Mutating a nanobody against a bacterial ABC transporter domain

Target, a bacterial ABC transporter domain-containing protein: MSGFALPTPPDYEGALLLARDVTMRFGGVTAVSELTLAVPQGAIAGIIGPNGAGKTTVFNVLSGFYTPQEGDVIFAGKSIKGRKPYDICRLGMARTFQNIRLSRQMTVLENIMVGCHVRRHCPWWMAPLGLPRFYREEAEIARKGRLLAERVNLGDQLDEKAGSLPYGAQRRLEIARALATEPRLLLLDEPAAGMNPQESLDLMHFIGHIRDEFNLTILLIEHDMKVVMGVCQYIWVMEYGALIAQGDPESVRNNPVVIRAYLGEDVVVQHA

Starting binder, a 112-residue nanobody (VHH): EVQLVESGGGLVQAGGSLRLSCVASGIGYSLRNMAWYRQPPGNERDWVATIVRDRIYYADSVKGRFTVSRDNAKNTLYLQMNSLEPEDTATYYCWDIRRAIWGQGTLVTVSS

Structure prediction before any mutation:
């Protein structure tokens, strides 16, 4: 008699993000096969699986870094397939740990202001011409950056170099920079990577807090199911580019297929 | 719009065999990543088997007795059940992992 809950479908009709039958190939290798997932507005959801399962490829497709050969990605009711990462970010999908590498030599405030640049109204070319509108917008970005730092508990550290922060604070700063783009959907790519269990737990509580504080929808990738159990409402599990399970945390944790995939146990391979 | 339809259930004596089928309605629908579950009378659904691409997983209780297969030409998923026991009595469901869709179920009754 199984003790785990049956899988339930996600809310497709309320989805802020919908990936429909997404397939991504690199040459003859299929890295993601016929993936469908749906993230409702306001949810915290996760994608987990062993290393090499295709999780990062999924995020690259969702964020516009890769264009899938098959399927579609729908964000806020609009297809974003073929759009570039900058344009997708302006539509309200932000991703941490991708494409913009912050200098550890820049201050906390400076790092946050990089994210604010996405919403810049004044063209960059006005700066060489010395136009006053450019400098007023820089001042406004700095003001927004200070306020954001306060909201994520980095207000006392504005002038500290990012590289001098404790590791957990560096992760909060990376998330804050993504928040500065004013997203509706935040993609977190293995945010707890390299952390001890207590640091991971603290970070997951912070993620829950920012979802509420900023009225966000969050989709994250993690390797370890224990990391996501306290924060996610729905989980997709991948192995070798394909979904092997999905459901709420309890149903996924107890799923024998998921357990066997993480342990690397023998499976029956069907040959025609 | 897509529906999964199981068939092949029925009454069988202990030690007998049945083959269940799961067919998807809809053109272009693929039964690639699928699972079988069963719900014994008065109990919760239990996992039976999963097929993902070319990998097949079985519950310990059915390993060696049940075989999952797929006929791509017919777009049909099968569950071959041999050496049936009374505790195999249940409604059997197919589950589409990618689309999160349950089939309607087919009843299997194993009499002693």
């Amino acid at each position: 008699m199984s003790g785990f809950a049956l899988p339930t479908p996600p809310d497709y009709e309320g989805a802020l993000l919908l990936a429909r039958d997404v397939t991504m190939r690199f040459g003859g290798v299929t890295a993601v096969s016929e993936l469908t997932l749906a993230v409702p507005q306001g949810a915290i959801a996760g994608i987990i699986g062993p290393n090499g399962a295709g999780k990062t490829t999924v995020f690259n497709v969702l964020s516009g870094f890769y264009t899938p050969q098959e399927g579609d990605v729908i964000f806020a009711g609009k297809s974003i397939k073929g759009r570039k990462p900058y344009d997708i970010c302006r539509l309200g999908m932000a991703r941490t740990f991708q494409n913009i590498r912050l200098s550890r030599q820049m201050t906390v405030l400076e790092n946050i202001m990089v994210g604010c640049h996405v919403r810049r109204h004044c063209p960059w070319w006005m700066a060489p011409l010395g136009l006053p509108r450019f400098y007023r917008e820089e001042a406004e970005i700095a003001r927004k950056g200070r306020l954001l730092a306060e909201r994520v508990n980095l207000g006392d550290q504005l002038d500290e170099k990012a590289g001098s922060l404790p590791y957990g604070a560096q992760r909060r700063l990376e998330i804050a920079r993504a928040l500065a783009t004013e997203p509706r959907l935040l993609l977190l790519d293995e945010p707890a990577a390299g952390m001890n269990p207590q640091e991971s737990l603290d970070l997951m509580h912070f993620i829950g807090h920012i979802r509420d504080e900023f009225n966000l929808t969050i989709l994250l990738i993690e390797h370890d199911m224990k990391v996501v159990m306290g924060v996610c409402q729905y989980i997709w599990v991948m192995e070798y580019g394909a979904l092997i399970a999905q459901g709420d945390p309890e149903s996924v944790r107890n799923n024998p297929v998921v357990i066997r995939a993480y342990l690397g146990e023998d499976v029956v391979v069907q040959h025609a | 719009e897509v529906q999964l339809v199981e068939s092949g259930g029925g009454l069988v004596q202990a030690g007998g065999s049945l083959r269940l089928s799961c067919v998807a309605s809809g053109i272009g629908y693929s039964l690639r990543n699928m699972a079988w579950y069963r719900q014994p009378p008065g109990n919760e659904r239990d996992w039976v088997a999963t097929i993902v691409r070319d990998r097949i997983y079985y519950a310990d209780s059915v390993k060696g007795r049940f075989t999952v297969s797929r006929d791509n030409a017919k777009n049909t998923l099968y569950l071959q059940m041999n050496s049936l026991e009374p505790e195999d009595t249940a409604t059997y469901y197919c589950w589409d992992i990618r689309r999160a869709i349950w089939g309607q179920g087919t009843l299997v009754t194993v009499s002693s």

Numbering is sequential along each chain and follows no antibody scheme. Every structure and binding outcome here is a computed prediction, with no assay behind it.

The site spans the target's N-terminal loop, strands bearing D21, E34 and E239 to Q246, a helix bearing V257 and R260, and the C-terminal tail. At the start, the binder's CDR1 meets E34, while CDR2 lies along the E239 region, the helix and the tail. CDR3 reaches D21 and L243 to Q246, and framework residues cover the N-terminal loop and part of the helix. Each variant is made from the best design so far, the incumbent, and compared with it.

Variant 1. I'd call Y58→L in CDR2 with R99→Y in CDR3 a predicted winner for binding. Binder position 58 keeps its backbone hydrogen bond to target R260 but stops touching V268. Binder R99 had a salt bridge with target D21 and a backbone hydrogen bond to Y12. The tyrosine instead hydrogen-bonds to D21 and rests against T36, while binder I97 loses target A245. A ring with a hydroxyl may suit this partly polar patch, but neither mutation is tested alone, so neither gets the credit. Both carry forward.

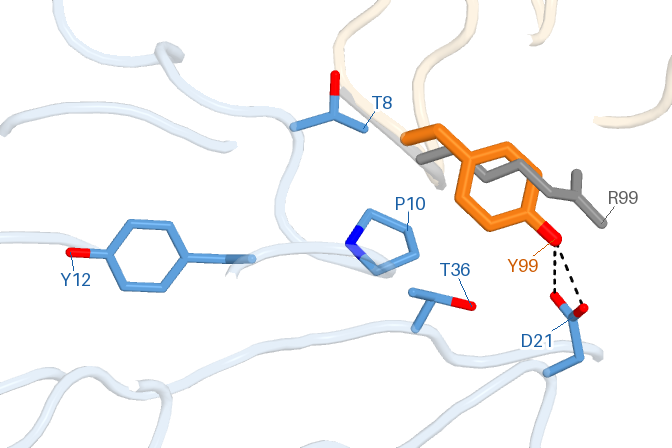
R99→Y near target Y12, D21 and T36, with the old side chain gray, the new one orange and target residues blue. These views use one predicted model apiece and draw its polar contacts as dashes; the text follows the consensus of the predictions, so the two can differ.

Variant 2. Swapped into the incumbent, V52→D in CDR2 severely impairs predicted binding. The valine sits against target I244. The aspartate gives up that nonpolar contact and brings a negative charge close to target E239, and binder W47 and R53 also lose contacts. Lost packing and charge repulsion are the likely costs. V52 stays.

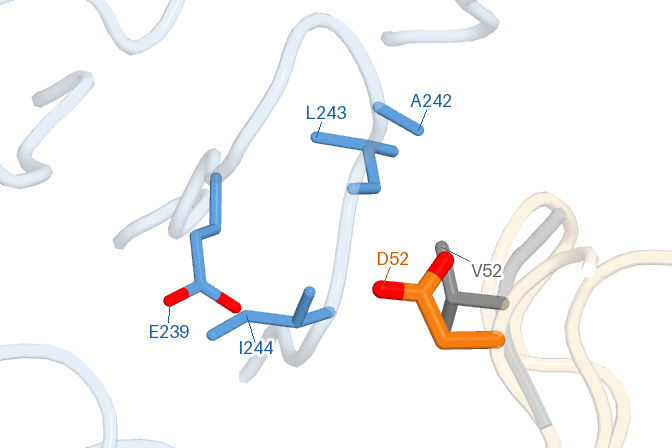
V52→D near target E239 and I244.

Variant 3. After R32→S in CDR1, the binder is predicted to hold the target more tightly than the incumbent does. The arginine formed a salt bridge with target E34, which the serine hardly reaches. In exchange, binder S30 hydrogen-bonds to E34, N33 hydrogen-bonds to the backbone of target L243, and T50 meets target V257. Binder R98 also pairs with E34 in the starting design, so R32 may have been a redundant charge that kept its neighbors from settling. S32 carries forward.

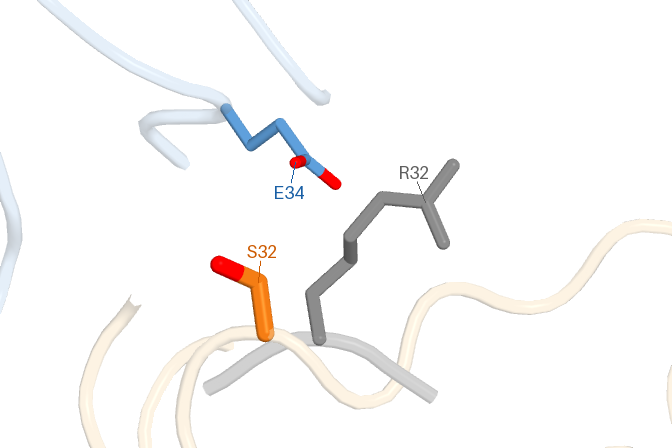
R32→S beside target E34.

Variant 4. With A59→L in CDR2, the modelled complex seems just as tightly bound. Alanine and leucine both only graze target R260, so the added nonpolar bulk apparently finds nothing to cover. The incumbent keeps A59.

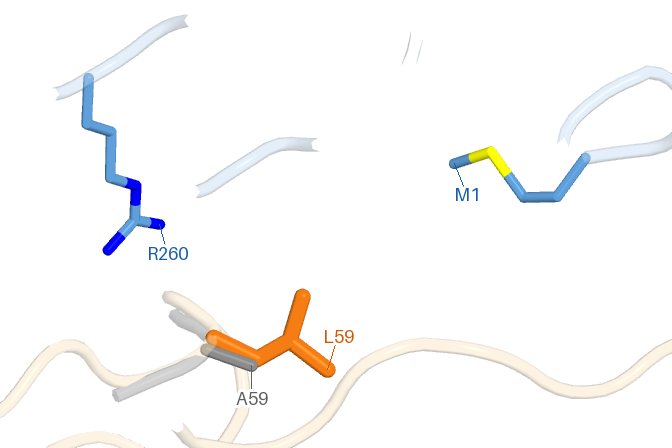
A59→L with target M1 and R260.

Variant 5. Computed binding places S30→R in CDR1 level with the incumbent. The serine's hydrogen bond to target E34 disappears, and the arginine finds no lasting partner. Binder S32 takes over bonding to E34 and W95 gains target Q246, while N33, T50 and I97 lose contacts. These shifts may roughly cancel. S30 stays.

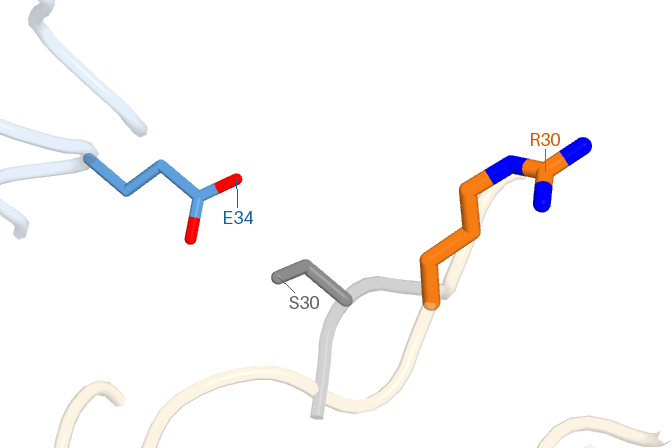
S30→R near target E34.

Variant 6. By the model's reckoning, the CDR2 variant I56→L is as good a binder as the incumbent. Both residues make a backbone-to-backbone hydrogen bond with target V268 and lie against Q270. The binder's own V68 adds a backbone hydrogen bond to target Q270, without evident benefit. Main-chain pairing plausibly cares little which of these isomers is present. I56 stays.

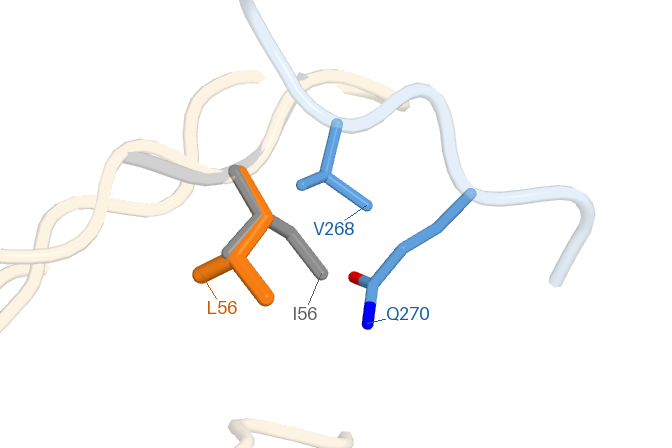
I56→L beside target V268 and Q270.

Variant 7. I'd call N33→W in CDR1 a heavy loser for predicted binding. The asparagine hydrogen-bonds to the backbone of target L243. With tryptophan, the binder cannot be placed reliably, so its new contacts are unknown. The large ring probably can neither fit there nor reproduce the bond. The mutation is dropped.

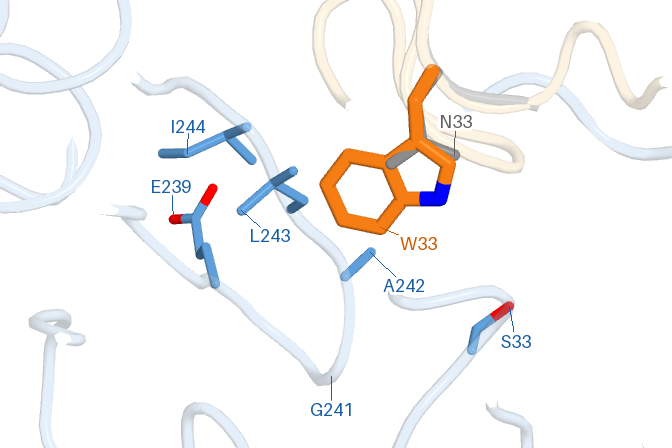
N33→W laid onto the earlier design's pose, near target S33, E239 and G241 to I244.

Variant 8. Introduced into the incumbent, N33→T impairs predicted binding. Threonine scarcely contacts target L243, and the hydrogen bond to its backbone is gone. Binder S32 gains a bond to target E34, but R98 loses its salt bridge there and R53 leaves target A242. Since a small residue and a large one both fare worse, the reach and bonding geometry of asparagine's amide seem to matter. N33 stays.

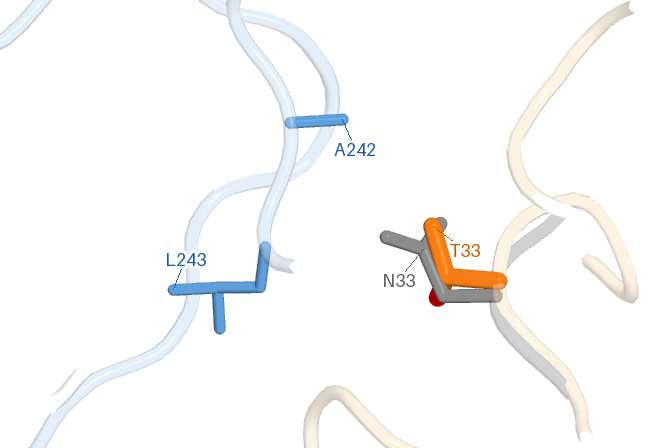
N33→T beside target A242 and L243.

Variant 9. After R98→F in CDR3, the binder is expected to hold on far more loosely than the incumbent does. The arginine forms salt bridges with target D21 and E34, and its backbone hydrogen-bonds to Y12 and Q246. The phenylalanine variant has no trustworthy placement on the target. An uncharged ring cannot pair with those carboxylates, which likely removes an anchor. R98 stays.

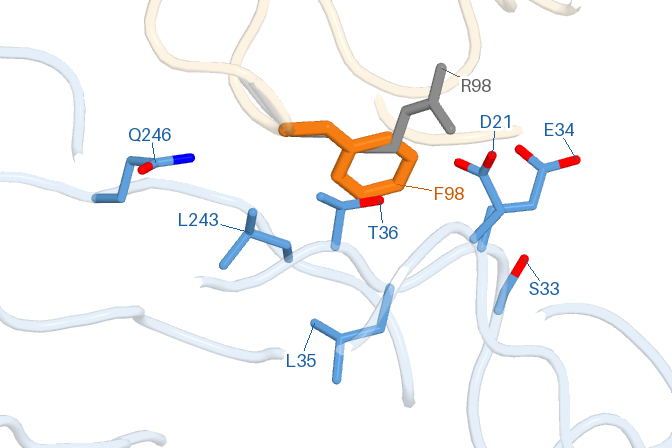
R98→F near target D21, E34, L243 and Q246.

Variant 10. With S30→R in CDR1 and R55→G in CDR2, the modelled complex seems more loosely bound. This time R30 replaces the serine's hydrogen bond to target E34 with a salt bridge. Binder R55 lay against target Y240 and V267, whereas glycine keeps no stable contact, and nearby R53 loses target S33, Y240 and A242. S30→R alone was neutral, so suspicion falls on the glycine, which removes a long side chain and may loosen the loop. Neither mutation is kept.

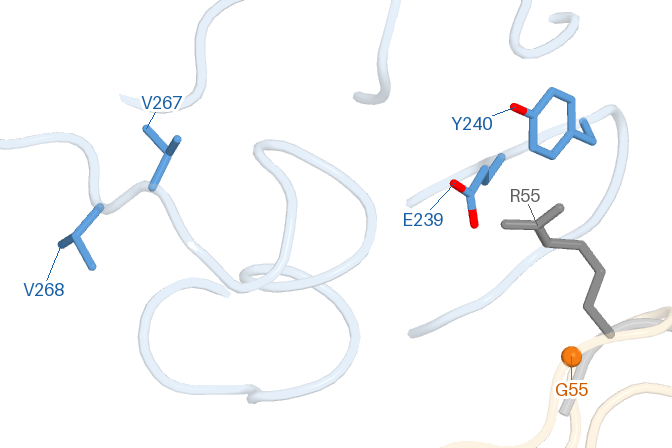
R55→G near target E239, Y240 and V267.

Variant 11. The calculation puts A100→L in CDR3 above the incumbent for binding. Alanine touches target P9 and Q246, and leucine keeps both while reaching P7. Binder Y57 gains target R260 and Y99 adds a hydrogen bond to T36, although I56 loses Q270 and I97 loses A245. Proline rings offer nonpolar surface, which the longer side chain probably covers better. L100 carries forward.

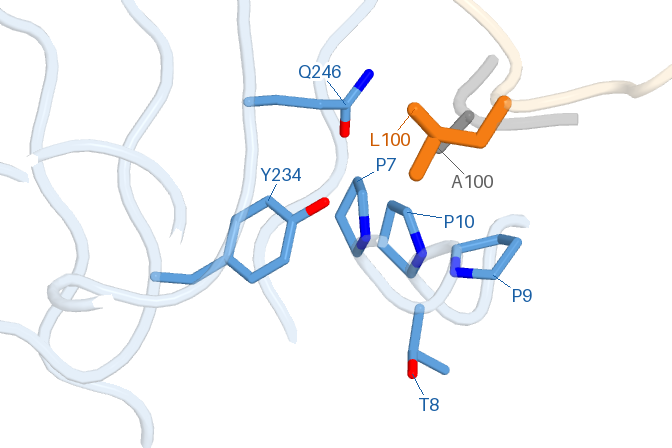
A100→L beside target P7, P9 and Q246.

Variant 12. In the model's estimate, the CDR2 variant V52→Y is a much weaker binder than the incumbent. Valine contacts target I244, but with tyrosine no dependable arrangement of the complex emerges. Taken with the aspartate result, this suggests a snug spot that wants a compact nonpolar side chain. V52 stays.

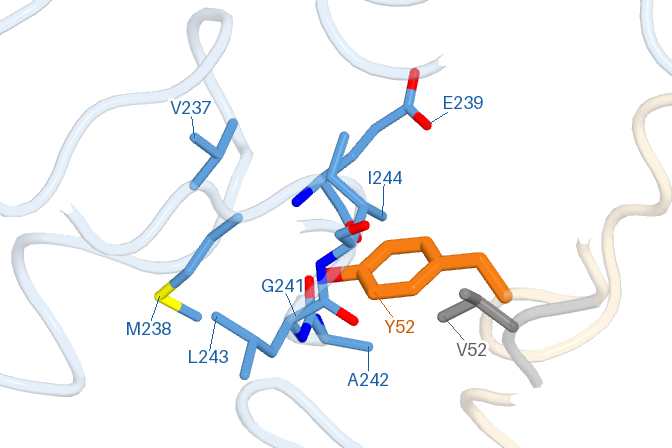
V52→Y laid onto the earlier design's pose, near target E239, A242 and I244.

Variant 13. I'd call T50→K in CDR2 a predicted loser for binding, by a wide margin. Lysine retains threonine's contact with target V257 and adds a hydrogen bond to the backbone of I244, and binder S32 bonds to target E34. However, binder R55 loses its salt bridge with target E239, and Y57 loses R260. A long, charged side chain in this largely nonpolar spot may cost more than the new bonds return. T50 stays.

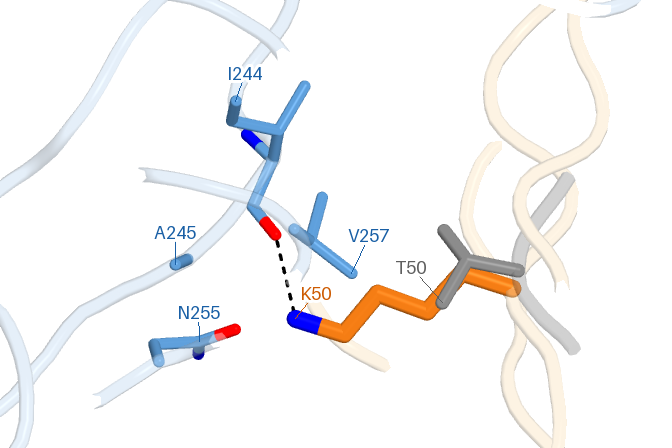
T50→K near target I244 and V257.

Variant 14. Placed in the incumbent, S32→M in CDR1 leaves predicted binding about the same. Methionine leans on target E34, which serine only brushes, and binder R98 gains contact with target L243. A long, uncharged residue is tolerated, hinting that the earlier arginine's drawback was its charge more than its length. S32 stays.

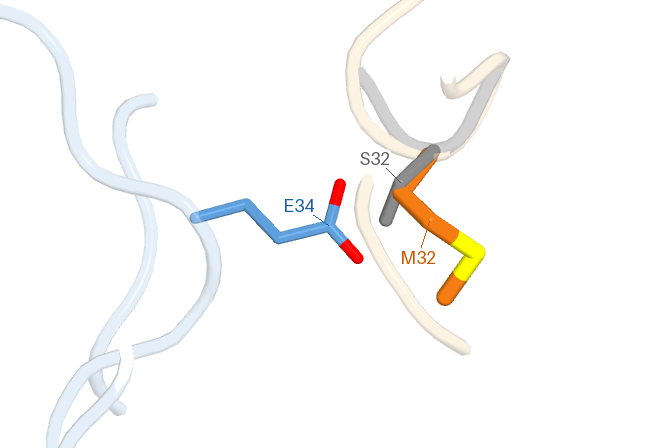
S32→M beside target E34.

The best design is variant 11, which carries R32→S, Y58→L, R99→Y and A100→L. Its modelled interface is confident, and its predicted binding is far better than the starting design's.

Final sequence: EVQLVESGGGLVQAGGSLRLSCVASGIGYSLSNMAWYRQPPGNERDWVATIVRDRIYLADSVKGRFTVSRDNAKNTLYLQMNSLEPEDTATYYCWDIRYLIWGQGTLVTVSS

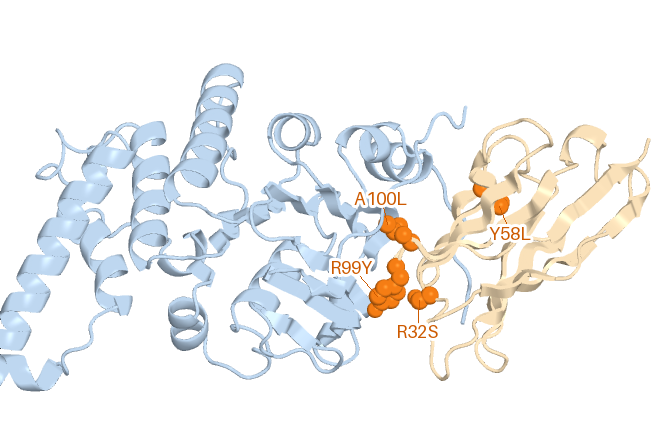
The whole final complex, with the target pale blue, the binder pale orange and side chains that differ from the start as orange spheres.

For this target, the predictions favor arginine at binder position 98 to pair with target D21 and E34, and asparagine at 33 to bond with the L243 backbone. They favor compact, uncharged residues at binder 50 and 52, against target V257 and I244, and a larger nonpolar one at 100, against P7 and P9. Binder R55 appears worth keeping beside target E239 and Y240, and L58 and Y99 are supported only as a pair. The binder's framework residues Y37, R45, W47 and W102 and its backbone pairing with the target's tail also carry the modelled interface, though the framework contacts are untested.

Binder positions 30, 56 and 59 tolerate the mutations tried, and 32 accepts serine or methionine. The predictions argue against arginine at 32, tryptophan or threonine at 33, lysine at 50, an acid or a bulky ring at 52, phenylalanine at 98 and probably glycine at 55.